# Fitting a minibinder to the strand edge of a Streptomyces dioxygenase

The starting design was a 65-residue minibinder set against an Fe2OG dioxygenase domain-containing protein from Streptomyces.

Target sequence: MKKVTYSTTIDGRHIHVLDDVLDERQIADIGDRFTRASFIRDESDGPGKEHVRTFNTDLELADFEGTPVAERAKSAVDSFFPERKLSLYRAHCNLTVYGDMGFPHQDCASDRDDVTALLFANAEWRTEWGGELTFFNAADDAVYVVTPRPGRLLVFEGAVPHRVGIPLRACYEPRLTLACKFKTPGTWR

Starting binder: MTQEEIMQEHKSMFKNGLIEADDVVEVDGDRYHILSAGEHYLLKVLNLDTGIEYAYILPKADVDR

Computed backbone of the complex, before any changes:
Amino acid sequence: MKKVTYSTTIDGRHIHVLDDVLDERQIADIGDRFTRASFIRDESDGPGKEHVRTFNTDLELADFEGTPVAERAKSAVDSFFPERKLSLYRAHCNLTVYGDMGFPHQDCASDRDDVTALLFANAEWRTEWGGELTFFNAADDAVYVVTPRPGRLLVFEGAVPHRVGIPLRACYEPRLTLACKFKTPGTWR
Amino acid sequence: MTQEEIMQEHKSMFKNGLIEADDVVEVDGDRYHILSAGEHYLLKVLNLDTGIEYAYILPKADVDR
């Protein structure tokens, strides 16, 4: 398996943390890509939560597929969930700054097998800046936390509740996470 | 207007040199907030009429030349 640093299970669902899956040039290229993007504060954490939004920019799949990042995300997803036959249906970058917030949410309903591959896309991140991604169990307890790290790839089942990380107020760096969302094709909803 | 045209308009307003880091400035119905973050500025723009908020990551080399 690629450079798995951590793995855990929450209520029978898997979370895998991989480091060293991109080189320094590839991480820098991702950052340069986002200097040409418009982020709009339009990302919602789901129904009933639309009153608080985060900055987001969607990537065109035709432009994104075939890039080294897209290939590594797909490869990791297929390696951890080979029986699911998943296809990428959305790639987007979230941008959070100190003072932002998000809600605990799931990327899919609990009866679905969707998988998210999430890349921490900053070229530098310091632990004192915060920005940790928090995962919850079915009892709404925060039970697993992942620190941002340049080029860290997180692969998790979409039904695991989680909340976006927010930089602490001493940090003016925008926190960038590129989320690649995978599902079984053709099953609508 | 396309998102590209909107982005270029917002960046142009900043490049004309009127705003310092951590400043909040209102110009023509938009609120600009600029943060200096390493080798980049983070430019946030809130359109006060629509409530739509934008963010841009600007390399300092492109702005400070």

Every structure and binding outcome here was predicted by a model, and none was measured in an experiment.

The binder's fourth strand lay alongside a target strand, with backbone hydrogen bonds joining binder E53 to target R41 and binder A55 to target F39. Binder Y54 and Y56 rested on target I40 and S38, while binder I57 nestled in a largely hydrophobic patch formed by target T35, F39, L95, P174 and L176. The binder's second and third strands covered target F55, V97 and the loop from Y172 to P174.

Each trial added one mutation to the working design, meaning the best design up to that point.

## The paired strand and the first helix

Trial 1, E53M in the binder's fourth strand, underperformed the starting design in silico. Methionine kept the backbone hydrogen bond to target R41 and still lay against target R41 and F55, but it had no charge with which to form the glutamate's salt bridge. Binder A37 and L42 also lost touch with target E173 and P174, respectively. A greasy side chain of similar length was apparently no substitute for the charge pair.

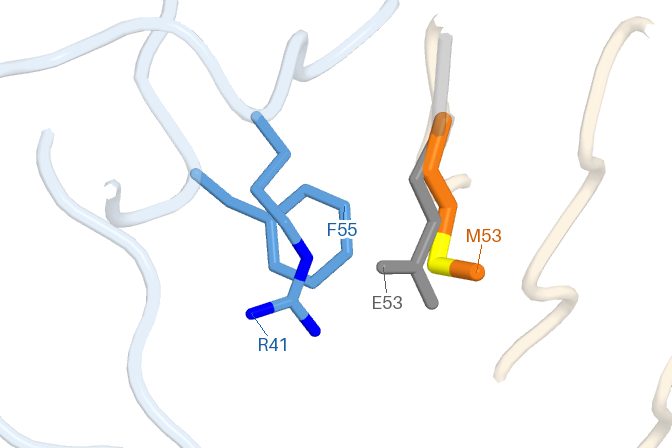
E53M beside target R41 and F55, with the old side chain in gray, the new one in orange and target residues in blue. In every panel, a dashed line is a polar contact in that particular model; the text counts only contacts that most of the models share.

In trial 2, Q3L in the first helix left the ranking essentially unchanged. The glutamine had only grazed target S38 and I40, and leucine settled against both. The closer fit brought no predicted benefit, so the starting design stayed in place.

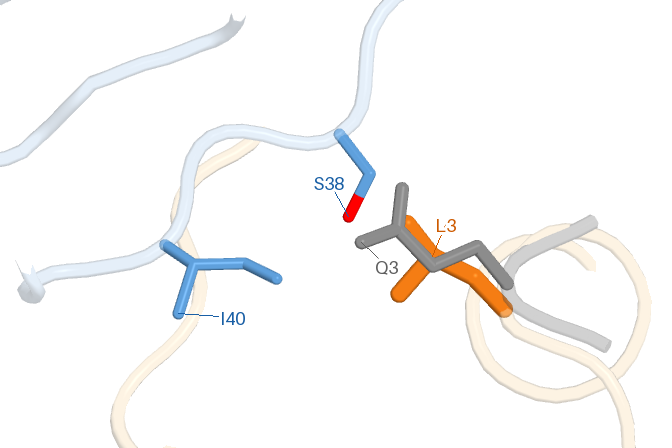
Q3L with target S38 and I40.

With E53G in trial 3, the modelled interface deteriorated sharply. The backbone hydrogen bond to target R41 survived, but the salt bridge and the side-chain contacts with target R41 and F55 disappeared. Read alongside the milder setback with methionine, this suggests that both the charge and the body of the glutamate mattered. Glycine's flexibility may also have loosened the strand.

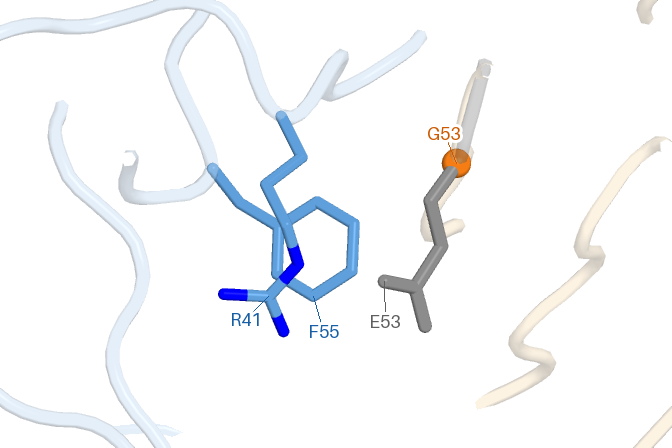
E53G with target R41 and F55.

Trial 4 introduced Q3E, and the modelled interaction got stronger. Where glutamine had only brushed the surface, glutamate lay against target A37 and S38 and made a hydrogen bond to the backbone of S38. A carboxylate is a good acceptor for a backbone NH, which may explain why it helped where leucine had not. The Q3E variant became the working design.

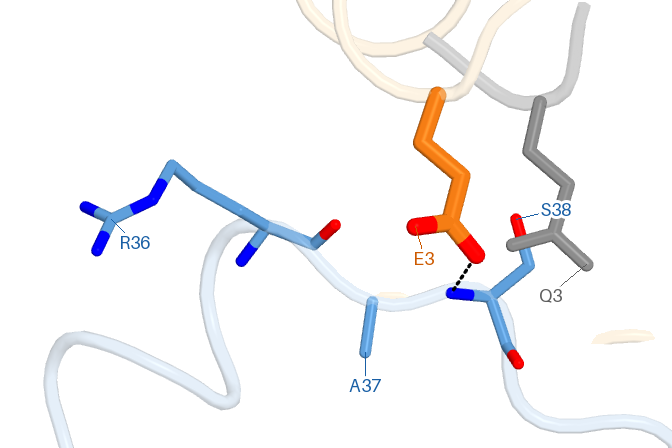
Q3E near target R36, A37 and S38, with the old binder laid onto the new pose.

Next door, E4K in trial 5 ranked worse than the working design. Neither side chain held a steady contact with the target, yet the helix's other contacts changed. Binder M7 met target R36 and binder K11 formed a hydrogen bond to the backbone of target T35, while binder E3 lost its contact with target A37 and its bond to S38. The charge reversal may have acted indirectly by shifting how the helix sat.

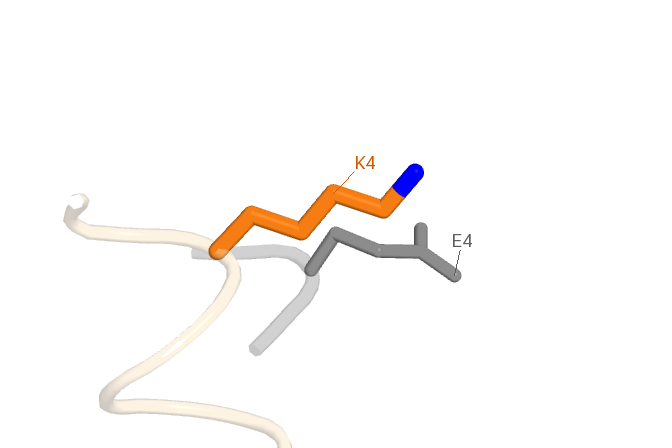
E4K, with the old binder laid onto the new pose and no target residue close enough to draw.

## The sheet face and the loop beyond it

A37P, in the binder's second strand, was predicted to destabilize the complex in trial 6. Proline touched target Y172 and E173 just as alanine had, but the backbone of neighboring binder G38 lost a hydrogen bond to target E173. Binder E3 again gave up its contact with target A37 and its bond to S38, while binder K11 gained the bond to target T35. Proline restricts the backbone and lacks an amide hydrogen, so local distortion is a plausible cause.

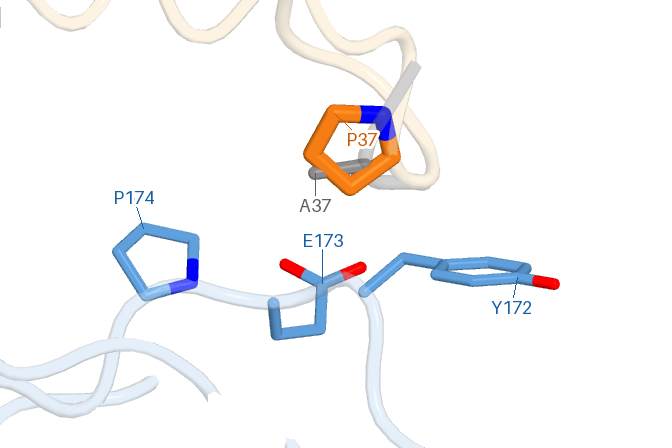
Binder A37P with target Y172, E173 and P174.

Trial 7, A55K in the fourth strand, ranked far worse. The alanine had paired its backbone with target F39 and tucked its methyl group against target F55. With lysine, the model could not place the binder reliably, leaving no new contacts to interpret. A long, charged side chain probably did not fit this close, hydrophobic spot.

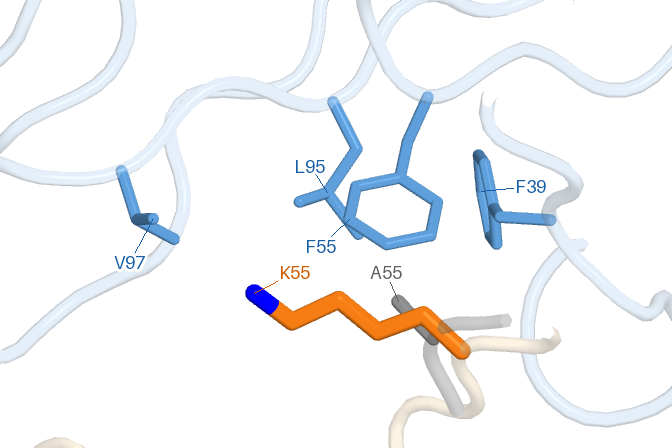
A55K with target F39, F55, L95 and V97.

In trial 8, P59D in the loop after the fourth strand outperformed the working design in silico by a wide margin. Proline had leaned on target T35, whereas aspartate made no lasting contact with the target. Elsewhere, binder M7 came to rest on target R36 and A37, and binder K11 bonded to the backbone of target T35. Binder E3 lost its contact with target A37 and its bond to S38, and binder A37 parted from target Y172.

Replacing a rigid proline may have let the binder settle more comfortably. The contacts alone do not explain the gain, however, since similar exchanges in the first helix had accompanied the setbacks with E4K and A37P. The working design now carried Q3E and P59D.

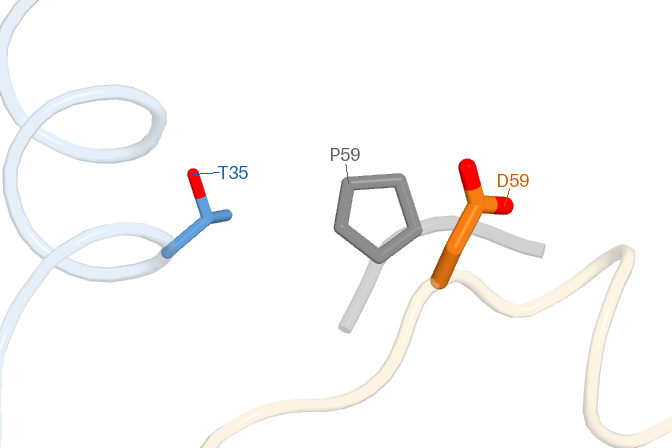
P59D with target T35.

Trial 9 placed K44N in the third strand, and the modelled interaction held steady. Lysine had rested on target F55 with its positive charge close to target R41, while asparagine only skimmed both. Relief from repulsion may have offset the lost contact, or the position may simply have contributed little. The working design kept its lysine.

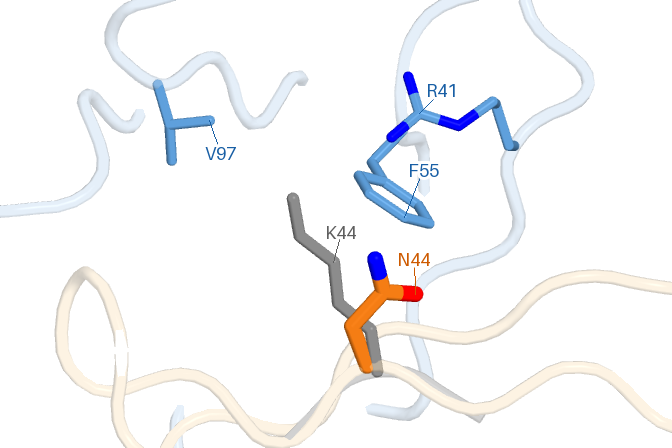
K44N with target R41, F55 and V97.

## The flanks of the interface

The modelled interaction became much weaker with Y56Q in trial 10. This fourth-strand tyrosine had covered target S38, but glutamine scarcely reached target A37 and S38. Binder K11 lost its bond to target T35, and binder H40 came away from target V97 and Y172. New contacts from binder A37 to target Y172 and E173, and from binder I57 to target P174, did not compensate. The broad ring may have helped to seat the whole binder.

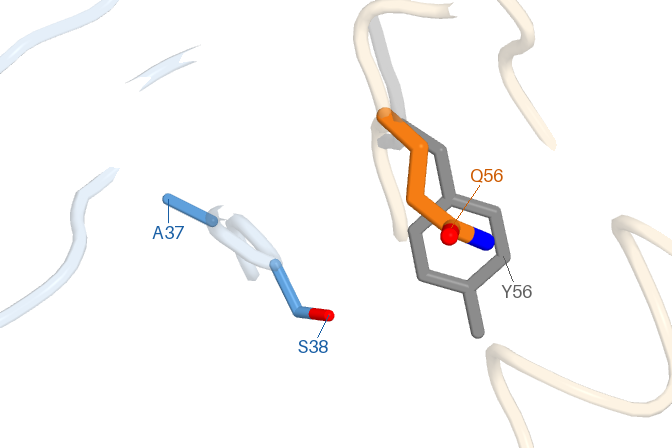
Y56Q with target A37 and S38.

Y54I, on the same strand, ranked about level with the working design in trial 11. Tyrosine had touched target I40, whereas isoleucine touched target S38, and binder M7 lost its contact with target A37. Isoleucine is hydrophobic and well suited to strands, which may be why it was tolerated. It was not carried forward.

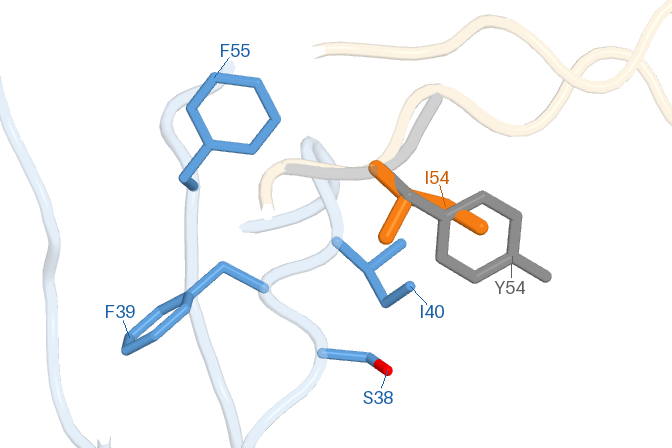
Y54I with target S38, F39, I40 and F55.

Trial 12, E4G in the first helix, made no appreciable difference in silico and was also left behind. In this working design the glutamate just grazed target R36, and glycine had no steady contact at all. The earlier cost of E4K may therefore have come from adding a positive charge more than from removing a negative one, although the two trials began from different designs.

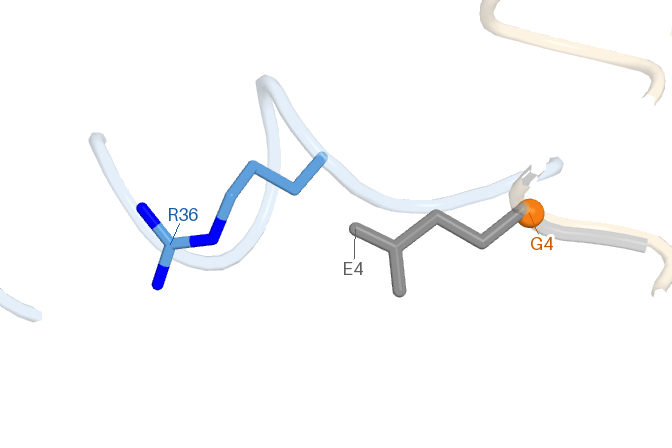
E4G with target R36.

In trial 13, Y41I in the third strand was predicted to destabilize the complex severely. The tyrosine had lain against target Y172 and E173, and isoleucine kept no hold on the target. Binder H40 lost target V97 and Y172, and binder M7 lost target A37, although binder A37 and I57 picked up target Y172 and P174, respectively. The shorter, branched side chain probably lacked the reach and flat surface needed to meet this loop.

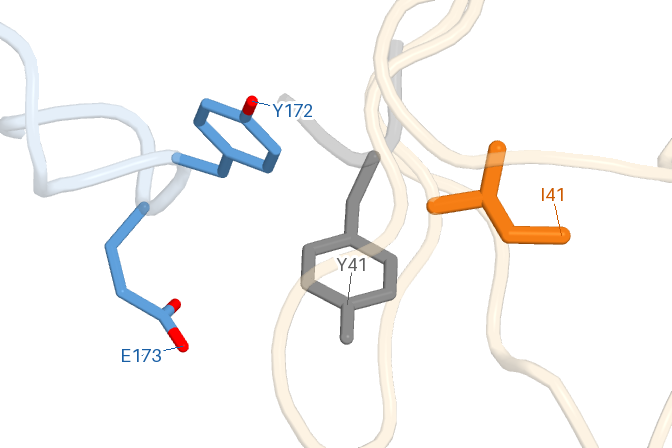
Y41I with target Y172 and E173.

## The helices and the third strand

M7Y in the first helix underperformed in silico in trial 14. Methionine had spanned target R36 and A37. Tyrosine stayed on R36 and added a hydrogen bond to its backbone, but no longer touched target A37. A flexible chain may have followed this surface better than a rigid ring, even one offering an extra bond.

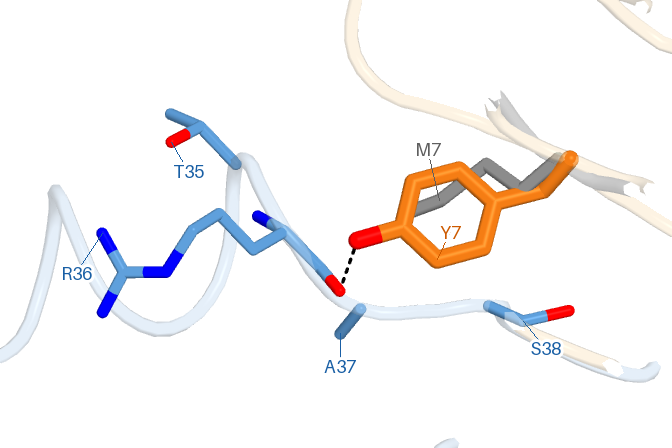
M7Y with target T35, R36, A37 and S38.

Trial 15 put A61K in the second helix, with no real change in ranking. Neither residue engaged the target consistently, so the added length and charge probably went into solvent. The mutation was not kept.

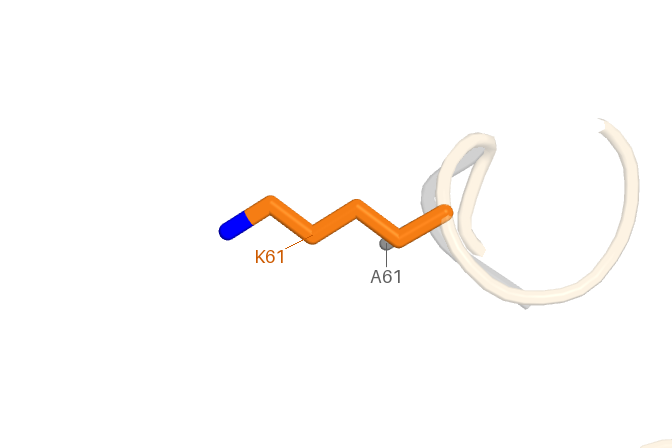
A61K, with no target residue close enough to draw.

With K44T in trial 16, the modelled interface neither improved nor deteriorated. Threonine preserved the contact with target F55 and removed the positive charge beside target R41. Binder M7 gained target S38, while binder H40 lost target Y172. Since neither threonine nor asparagine helped, the like-charge pairing seems to have cost little, and the lysine stayed.

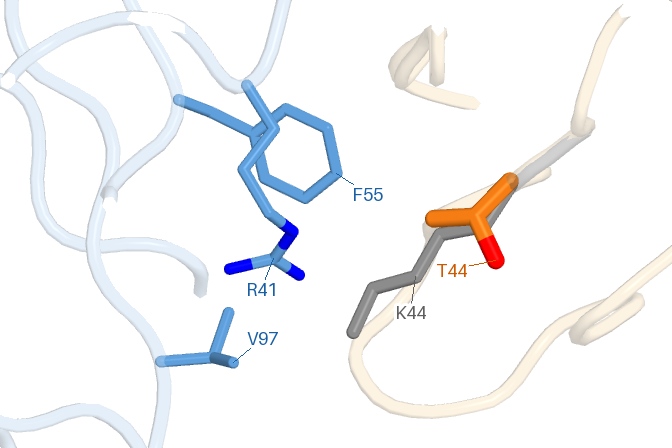
K44T with target R41, F55 and V97.

## The whole interface

The best design came from trial 8. It carried Q3E and P59D, ranked far better than the start and had a confidently predicted interface.

Final binder: MTEEEIMQEHKSMFKNGLIEADDVVEVDGDRYHILSAGEHYLLKVLNLDTGIEYAYILDKADVDR

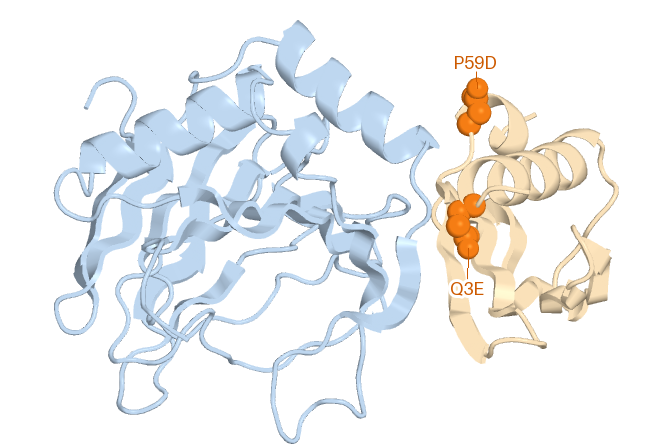
The final complex, with the target in pale blue, the binder in pale orange and the side chains changed by Q3E and P59D as orange spheres.

Neither mutated residue held a steady target contact in the final model. The original strand pairing remained, and binder M7, K11, H40 and Y41 lined the interface around it. Binder I52 also rested on target I40, and binder K60 formed a salt bridge with target E173.

Against this target, the predictions favored a binder strand paired with the backbone of target F39 and R41. On that strand they favored glutamate at position 53 to meet target R41, a small alanine at 55 against target F55, and tyrosine at 56 over target S38. Binder I57 occupied the patch formed by target F34, T35, F39, L95 and L176, though no alternative was tried there. Beyond the strand, they favored binder Y41 against target Y172 and E173, a flexible methionine at binder position 7, and aspartate over proline at 59. Glutamate at binder position 3 helped when introduced, but was not retested after the loop changed.

Binder positions 44, 54 and 61 tolerated the replacements tried without a predicted gain. The changes to avoid in the binder, according to the predictions, were removing the acid at 53, trading away the rings at 41 or 56, and placing lysine at 4 or 55, proline at 37 or tyrosine at 7.